# Mutating an antibody Fv against a putative endolysin

The Fv covered a patch of a putative endolysin where a basic loop-and-strand segment, with exposed leucines, lay beside helices presenting arginine, aspartate and aromatic side chains. VL faced mainly the first region and VH the second. Every structure and binding outcome here came from computation, not from experiment.

Target sequence: MVEINNQRKAFLDMLAWSEGTDNGRQKTRNHGYDVIVGGELFTDYSDHPRKLVTLNPKLKSTAAGRYQLLSRWWDAYRKQLGLKDFSPKSQDAVALQQIKERGALADD

Starting Fv: VH: QVQLQESGPGLVKPSQTLSLTCSFSGFSLSTSGVEVGWIRQPSGKGLEWLAHILSKNATLYNPSLKSRLTISKDTSKNQVSLKITSVTAADTAVYFCARLDSERAKSDSWGQGTLVTVSS VL: DIQMTQSTSSLSASVGDRVTITCRASQSVDSDLNWYQQKPGKAVKLLIYWGSTLESGVPSRFSGSGSGTDYTLTISSLQQEDFATYFCQQAVRSPETFGQGTKLEIK

Structure prediction before any mutation:
């Protein structure tokens, strides 16, 4: 499980604000961890909800959770990180891993 | 204009490792939401998804091939490679690479395919 | 794994015909379904994604419909260039499996 320090927490909070899942206006029971794109909530954290939501006739998405992860991205990262569920801790772990990947690319 | 092209050995002997390379242009794997994957088609049969790569370490493999697969990328060459170990006649197929759109879950550009035959 | 079944392996039709090709999933794919066209020696071409959304550059005579487990591809007026093999694919869950294909042949 990836450790969270104050700097990582602040960055994760900023990402959630940017995604609109934890900004005080999005309905959520858990700081955006339970949000499906379009605003519907889920209750089962055993896996990504995998719901393809139609936002308009030309736009659909499976984005879910605090950082609005696509189900395909979740499938790859859960395997890479050995995650068993789509819990808040698992969602944070994926977001931090994606940040780490960006930092490694930037160092190049 | 997006283009992908497969290259491979044509003929591989049983038990050897099959190595395939996808060379592409018109896009970059560093672009968010862009993936490259491998699909194969045995003669007269359907398509079978094999593997795709999203980032340096984020990969997905078809579990039916049980870890015989390794997908990797060379960003400096705009190439993605697939290795299949311990091949048998069942691995004889046309092999395609394709660009995948993660958000829409679609394979929107394909190469023309390369035939690989596994034979003594 | 989600099994995709195209119950018709081969279908004969004439230029100008309206043709439908069906695809059934072993469980709901929530309209996360693609259709592809394959001709020998050519790159596979994406036609439809999200069950019914037409890929850019694909002629409007192609359309997709369906929901849950049952999906169809329709060609409203068959053209000479449409004789090919058509595959459905679910994209809701890895591995993203394909149907066995339906070959559309000239009558």
């Amino acid at each position: 499980m990836v450790e969270i320090n104050n700097q990582r927490k602040a960055f994760l909070d900023m990402l959630a604000w940017s995604e609109g899942t934890d900004n005080g206006r999005q309905k959520t029971r858990n700081h955006g961890y339970d949000v499906i794109v379009g605003g519907e909530l889920f209750t089962d954290y055993s896996d990504h909800p995998r719901k393809l939501v139609t936002l308009n006739p030309k736009l659909k998405s499976t984005a879910a959770g605090r950082y609005q992860l696509l189900s395909r991205w979740w499938d790859a990262y859960r395997k890479q990180l050995g995650l068993k569920d789509f819990s808040p801790k698992s969602q944070d772990a994926v977001a931090l891993q994606q940040i780490k990947e960006r930092g490694a690319l930037a160092d190049d | 204009q997006v283009q992908l092209q497969e290259s491979g050995p044509g003929l591989v002997k049983p038990s050897q490792t099959l190595s395939l390379t996808c060379s592409f242009s018109g896009f970059s794997l560093s672009t968010s939401g862009v993936e490259v994957g491998w699909i194969r088609q045995p003669s007269g049969k359907g398509l079978e998804w094999l593997a795709h790569i999203l980032s340096k370490n984020a990969t997905l493999y078809n579990p039916s091939l049980k870890s015989r697969l390794t997908i990797s990328k060379d960003t400096s060459k705009n190439q993605v490679s697939l290795k299949i170990t311990s091949v048998t006649a069942a691995d004889t197929a046309v092999y395609f690479c394709a660009r995948l759109d993660s958000e829409r879950a679609k394979s929107d550009s394909w190469g023309q395919g390369t035939l690989v035959t596994v034979s003594s | 794994d989600i099994q995709m079944t195209q119950s018709t392996s081969s279908l004969s039709a004439s230029v100008g015909d309206r043709v439908t090709i069906t695809c059934r999933a072993s469980q709901s794919v929530d309209s996360d379904l693609n259709w592809y066209q394959q001709k020998p020696g050519k790159a596979v071409k994406l036609l439809i994604y999200w069950g019914s959304t037409l890929e850019s550059g694909v002629p409007s005579r192609f359309s997709g419909s369906g929901s849950g487990t049952d999906y169809t591809l329709t060609i409203s007026s068959l053209q000479q260039e449409d004789f090919a093999t058509y595959f459905c694919q679910q994209a809701v869950r890895s591995p993203e499996t394909f149907g066995q294909g339906t070959k559309l042949e000239i009558k």

Numbering is sequential along each chain, without an antibody scheme. Binder residues carry VH or VL, and all others belong to the target.

In the starting model, VH Glu35 and VL Glu96 formed salt bridges with Arg72, while CDR-H2 lay across Trp73, Ala76 and Tyr77. VL Trp50 covered Leu52, Leu59 and Lys60, and VL Arg93 paired with Asp47.

## Round 1: VH Ala105Gln

Upon VH Ala105Gln, the complex was predicted to form less readily, so the starting Fv remained the parent sequence. The CDR-H3 alanine had rested against Arg72. Glutamine may have been too long for that space, but the variant could not be placed reliably enough to tell.

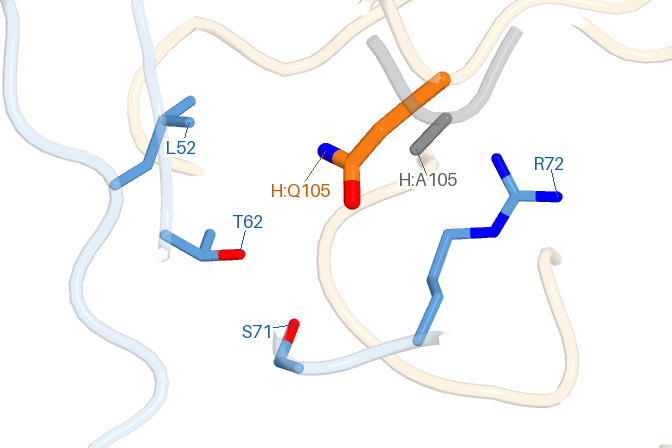
VH Ala105Gln, with the old side chain gray, the new one orange, and target Leu52, Thr62, Ser71 and Arg72 blue. Dashes in these pictures mark polar contacts in a single prediction; the description keeps to bonds found in a majority of the models.

## Round 2: VH Gly33Arg and VL Asp32Asn

With VH Gly33Arg and VL Asp32Asn, modelled affinity was higher, and the pair entered the parent sequence. In CDR-H1, glycine had made no lasting contact, whereas arginine grazed Leu70 and Trp73. In CDR-L1, asparagine lay against Leu52 as aspartate had. A neutral amide may suit that hydrophobic neighbour better, though neither mutation was tested alone.

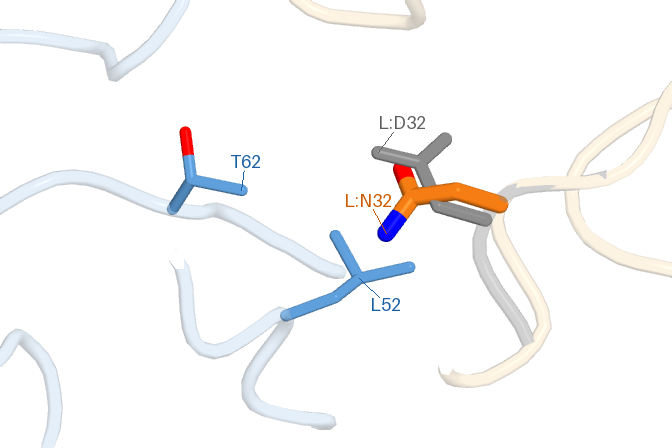
VL Asp32Asn beside target Leu52 and Thr62.

## Round 3: VH Ser102Phe and VL Arg93Ser

Computed against the parent sequence, VH Ser102Phe with VL Arg93Ser was strongly negative for binding. VH Ser102 had hydrogen-bonded to Trp73 from CDR-H3, and VL Arg93 had lain against Arg50 from CDR-L3 despite their like charges. The variant gave no trustworthy arrangement, and either change could have been responsible.

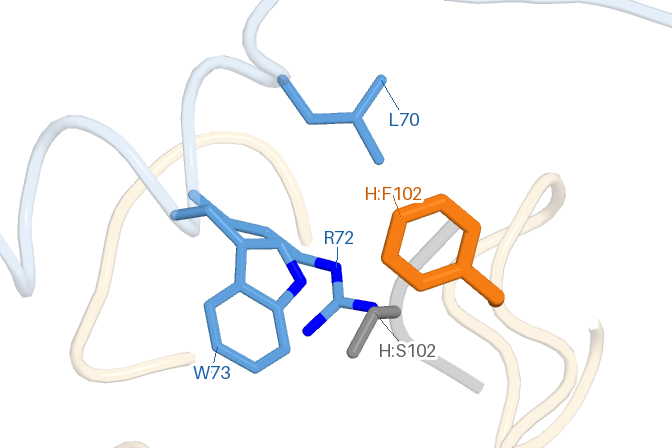
VH Ser102Phe with target Leu70, Arg72 and Trp73.

## Round 4: VH Thr59Val

Predicted binding stayed put with VH Thr59Val, which was not kept. Both side chains only brushed Ala76, suggesting that this CDR-H2 hydroxyl contributed little.

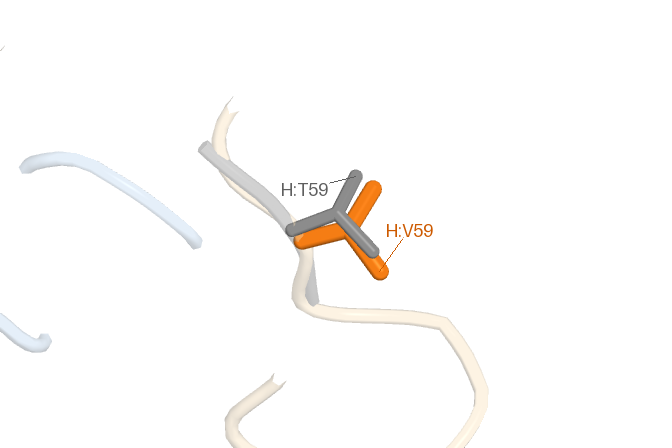
VH Thr59Val, with no target residue near enough to draw.

## Round 5: VH Glu35Asp

The VH Glu35Asp variant was expected to bind about as well, and the parent sequence stood. The shorter CDR-H1 acid gave up the Arg72 salt bridge and merely skimmed Arg72 and Trp73. Hydrogen bonds from VH Ser55 to Glu101 and VH Ser102 to Trp73 also went, while VL Ser94 gained one to Asp75, perhaps in compensation.

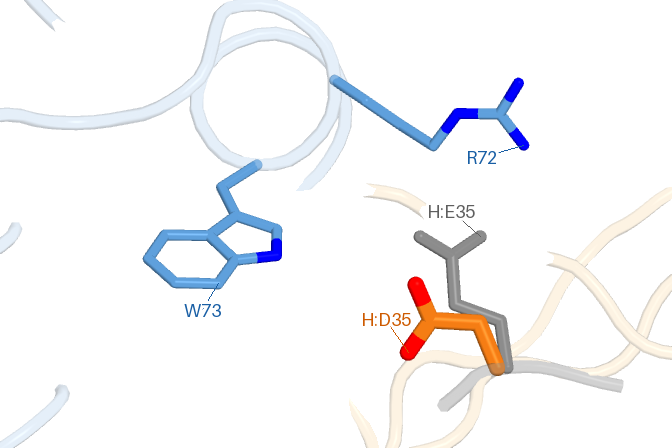
VH Glu35Asp with target Arg72 and Trp73.

## Round 6: VL Trp50Gln and VL Val92Glu

Upon VL Trp50Gln and VL Val92Glu, the modelled complex formed less readily. The CDR-L2 glutamine hydrogen-bonded with Lys60 but abandoned tryptophan's contacts with Leu52 and Leu59, although VH Arg104 now reached Leu59. The CDR-L3 glutamate, like valine, hardly met Arg50. Losing the indole's broad hydrophobic face was a plausible cost, but it was not isolated.

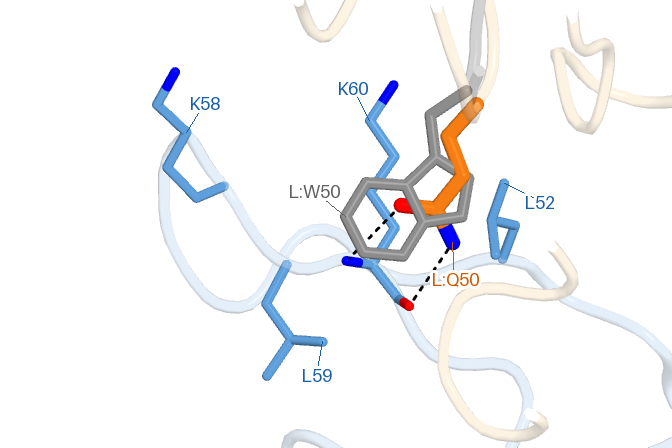
VL Trp50Gln with target Leu52, Lys58, Leu59 and Lys60.

## Round 7: VL Ser31Val and VL Asn32Val

For VL Ser31Val with VL Asn32Val, predicted affinity was far lower than that of the parent sequence. The serine had grazed Leu52 and Lys60, and the asparagine had rested on Leu52. Adjacent β-branched residues may have distorted CDR-L1, though no dependable model emerged to show it.

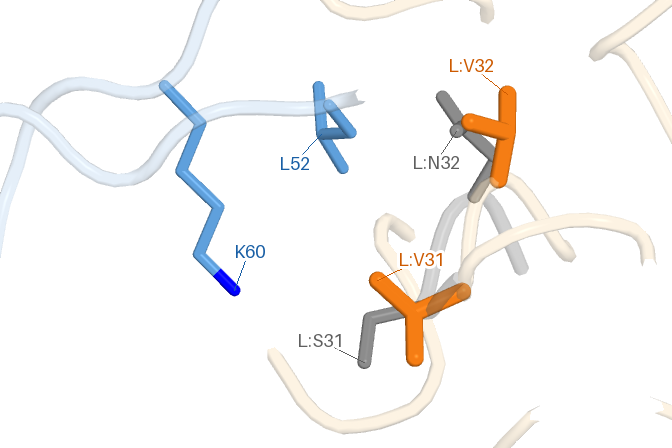
VL Ser31Val and VL Asn32Val with target Leu52 and Lys60.

## Round 8: VH Leu60Arg and VL Ser31Glu

The computed outcome of VH Leu60Arg with VL Ser31Glu was negative for binding. Both gained salt bridges, the arginine with Asp75 and the glutamate with Lys60. However, a leucine that had fitted against Asp75 and Ala76 gave way to a positive charge near Arg72, and that repulsion may have outweighed the gains.

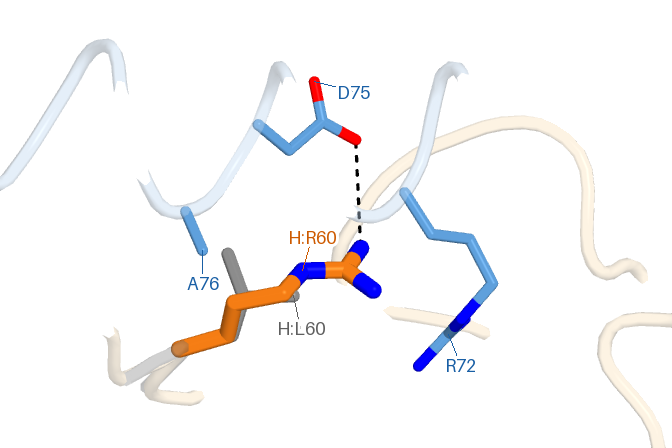
VH Leu60Arg with target Arg72, Asp75 and Ala76.

## Round 9: VL Val92Thr

With VL Val92Thr, predicted binding held level, and valine was retained. It had only skirted Arg50 and Ser71, whereas threonine made a backbone hydrogen bond to Arg50, and VH Asn57 added one to Gln80. Neither bond brought an evident benefit.

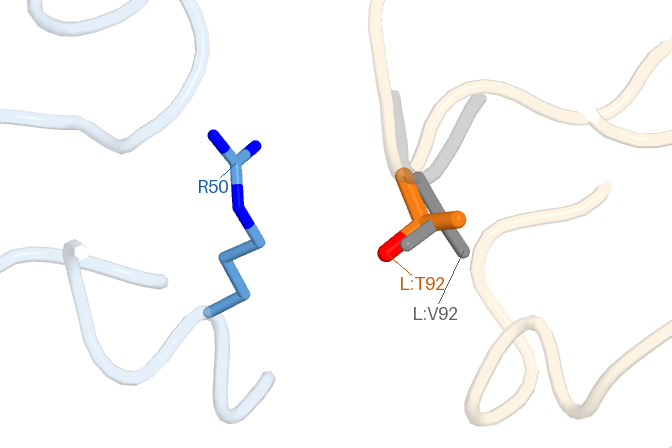
VL Val92Thr beside target Arg50.

## Round 10: VH Ala58Phe

The VH Ala58Phe variant was predicted to bind far worse. Where the CDR-H2 alanine had met Tyr77, phenylalanine also reached Trp73, Ala76 and Gln80. Meanwhile VH Leu54 left Ala76, and Arg72 lost both its salt bridge to VH Glu35 and its contact with VH Leu100. The rigid ring probably levered neighbouring residues off the helix.

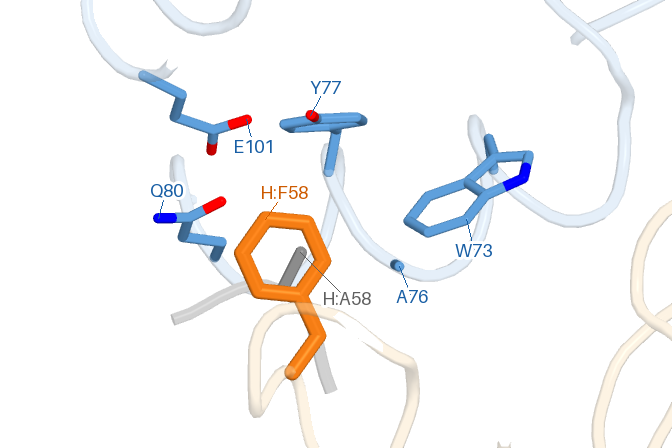
VH Ala58Phe with target Trp73, Ala76, Tyr77 and Gln80.

## Round 11: VH Ser102Phe and VL Asn32Tyr

Upon VH Ser102Phe and VL Asn32Tyr, the complex was expected to form much less readily. Aromatic rings replaced small polar residues that had contacted Trp73 and Leu52, respectively. Crowding was possible at either site, but the resulting geometry was too uncertain to interpret.

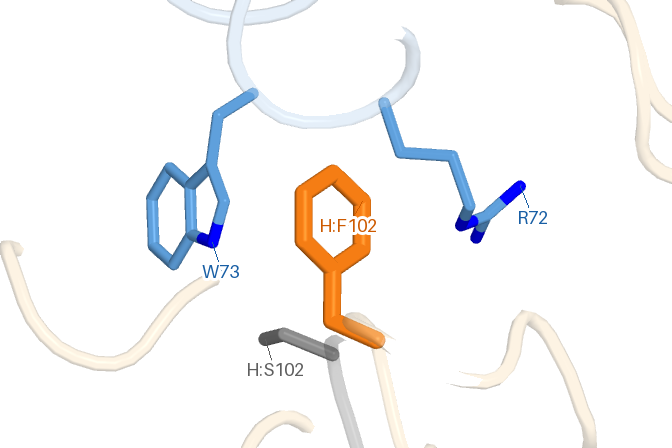
VH Ser102Phe with target Arg72 and Trp73.

## Round 12: VL Asn32Gln

The modelled affinity of VL Asn32Gln was higher, and this variant became the parent sequence. Glutamine kept the Leu52 contact and added a hydrogen bond to the Arg50 backbone, which its extra methylene presumably brought within reach. Elsewhere, VL Val92 settled against Arg50 and VH Lys56 against Leu105, while VH Ser55 lost its bond to Glu101.

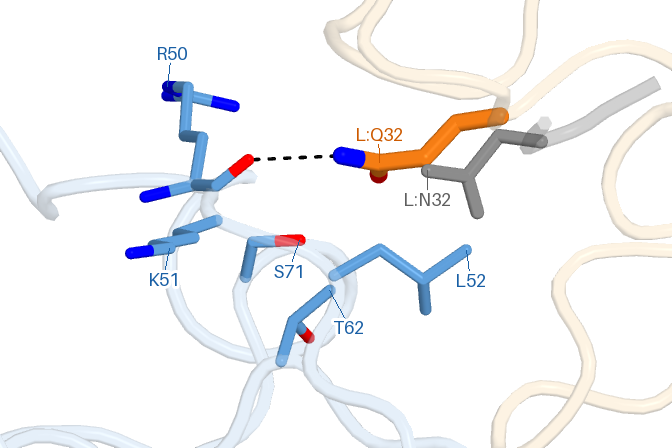
VL Asn32Gln with target Arg50, Lys51, Leu52, Thr62 and Ser71.

## Round 13: VH Asp101Trp and VH Ser102Trp

Computed against the parent sequence, VH Asp101Trp with VH Ser102Trp was negative for binding. Neither residue at VH 101 engaged the target steadily. VH Trp102 still lay against Trp73 but lacked serine's hydrogen bond, while VH Glu103 left Leu70 and VH Lys56 left Leu105. The added bulk may have shifted CDR-H3.

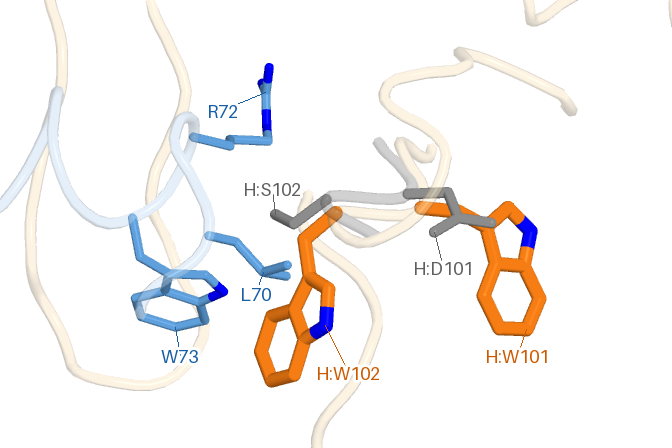
VH Asp101Trp and VH Ser102Trp with target Leu70, Arg72 and Trp73.

## Round 14: VH Lys56Arg and VL Ala91Val

Predicted binding went up with VH Lys56Arg and VL Ala91Val, and both joined the parent sequence. The CDR-H2 lysine had lain against Glu101 and Leu105; arginine instead met Trp73, despite the like charge of nearby Arg102. In CDR-L3, valine just reached Arg72, where alanine had made no stable contact.

VH His52 also closed onto Arg72, and VL Glu96 no longer sat near the like-charged Asp75. A flat guanidinium group suits an indole neighbour, but the gain could not be assigned to either mutation.

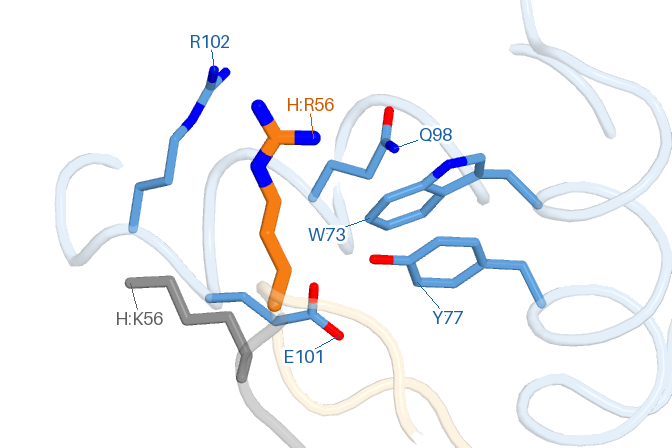
VH Lys56Arg, with the old binder overlaid on the new pose, near target Trp73, Tyr77, Glu101 and Arg102.

## Round 15: VL Val92Thr

On this background, the VL Val92Thr variant was predicted to bind about as well and was not adopted. The backbone hydrogen bond to Arg50, which needs no particular side chain, survived. Valine's packing against Arg50 and that of VH Arg56 against Trp73 disappeared without evident cost.

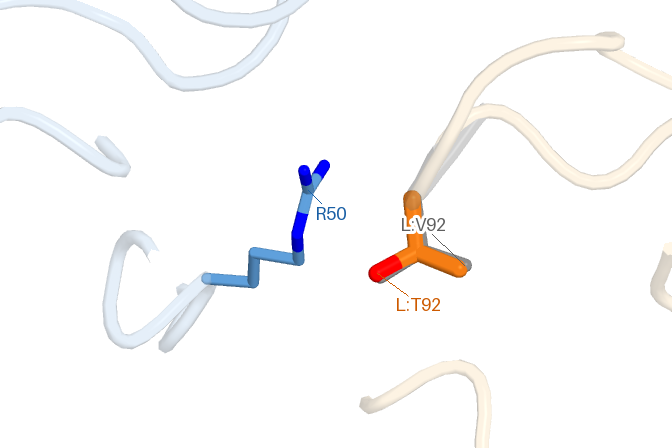
VL Val92Thr beside target Arg50.

## Round 16: VH Ala58Leu and VL Ser31Asp

Upon VH Ala58Leu and VL Ser31Asp, the modelled complex formed about as readily, leaving the parent sequence unchanged. Aspartate, like serine, only grazed Leu52. Leucine reached the same residues as phenylalanine had, while VH His52 switched to hydrogen-bonding Arg72 and VH Arg56 left Trp73. Being smaller and more flexible than the ring, leucine was perhaps easier to accommodate.

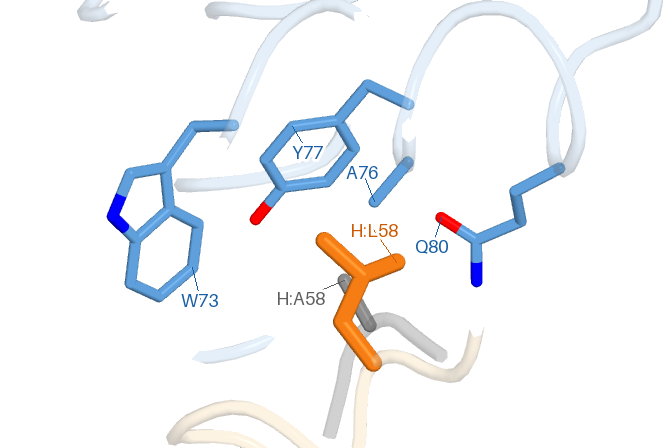
VH Ala58Leu with target Trp73, Ala76, Tyr77 and Gln80.

## Round 17: VH Asp101Ile

The predicted affinity of VH Asp101Ile was about the same, and it was not carried forward. Isoleucine lost aspartate's glancing contact with Arg72. That arginine exchanged VH His52 for VH Glu35 and VH Leu100, while Trp73 exchanged VH Arg56 for VH Ser102, apparently an even trade.

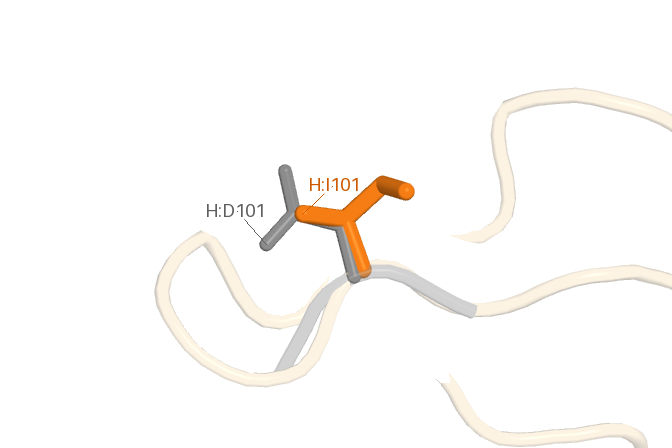
VH Asp101Ile, with no target residue near enough to draw.

## The final design and what the predictions favored

The best design came from round 14 and carried VH Gly33Arg, VH Lys56Arg, VL Asp32Gln and VL Ala91Val. Its interface was modelled with confidence, and its predicted binding was far better than at the start.

Final Fv: VH: QVQLQESGPGLVKPSQTLSLTCSFSGFSLSTSRVEVGWIRQPSGKGLEWLAHILSRNATLYNPSLKSRLTISKDTSKNQVSLKITSVTAADTAVYFCARLDSERAKSDSWGQGTLVTVSS VL: DIQMTQSTSSLSASVGDRVTITCRASQSVDSQLNWYQQKPGKAVKLLIYWGSTLESGVPSRFSGSGSGTDYTLTISSLQQEDFATYFCQQVVRSPETFGQGTKLEIK

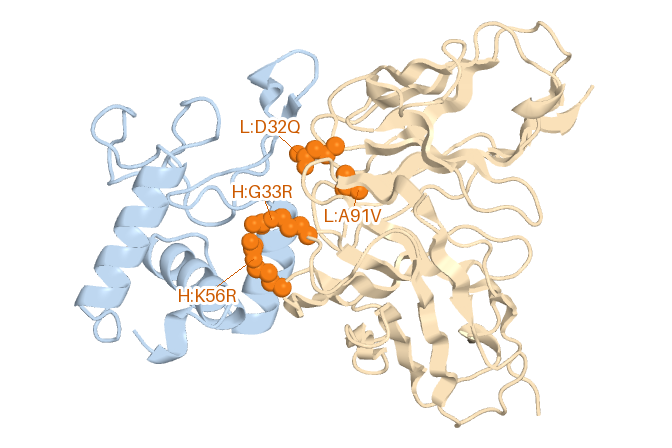
The whole final complex, with the target pale blue, the binder pale orange and side chains that differ from the start as orange spheres.

On the loop-and-strand side, the predictions favored a broad aromatic at VL 50 over Leu52 and Leu59, and an amide at VL 32 long enough to reach the Arg50 backbone, with VL Arg93 retained opposite Asp47. On the helices, they favored leucines at VH 54 and VH 60, alanine or perhaps leucine at VH 58, and VH Arg56 together with VL Val91. Arg72 was held by VH His52 and the acid of VL Glu96.

They disfavored phenylalanine at VH 58 and glutamine at VH 105. On evidence from paired mutations only, they also argued against aromatics at VH 102, valine or tyrosine at VL 32, and a positive charge at VH 60 beside Arg72.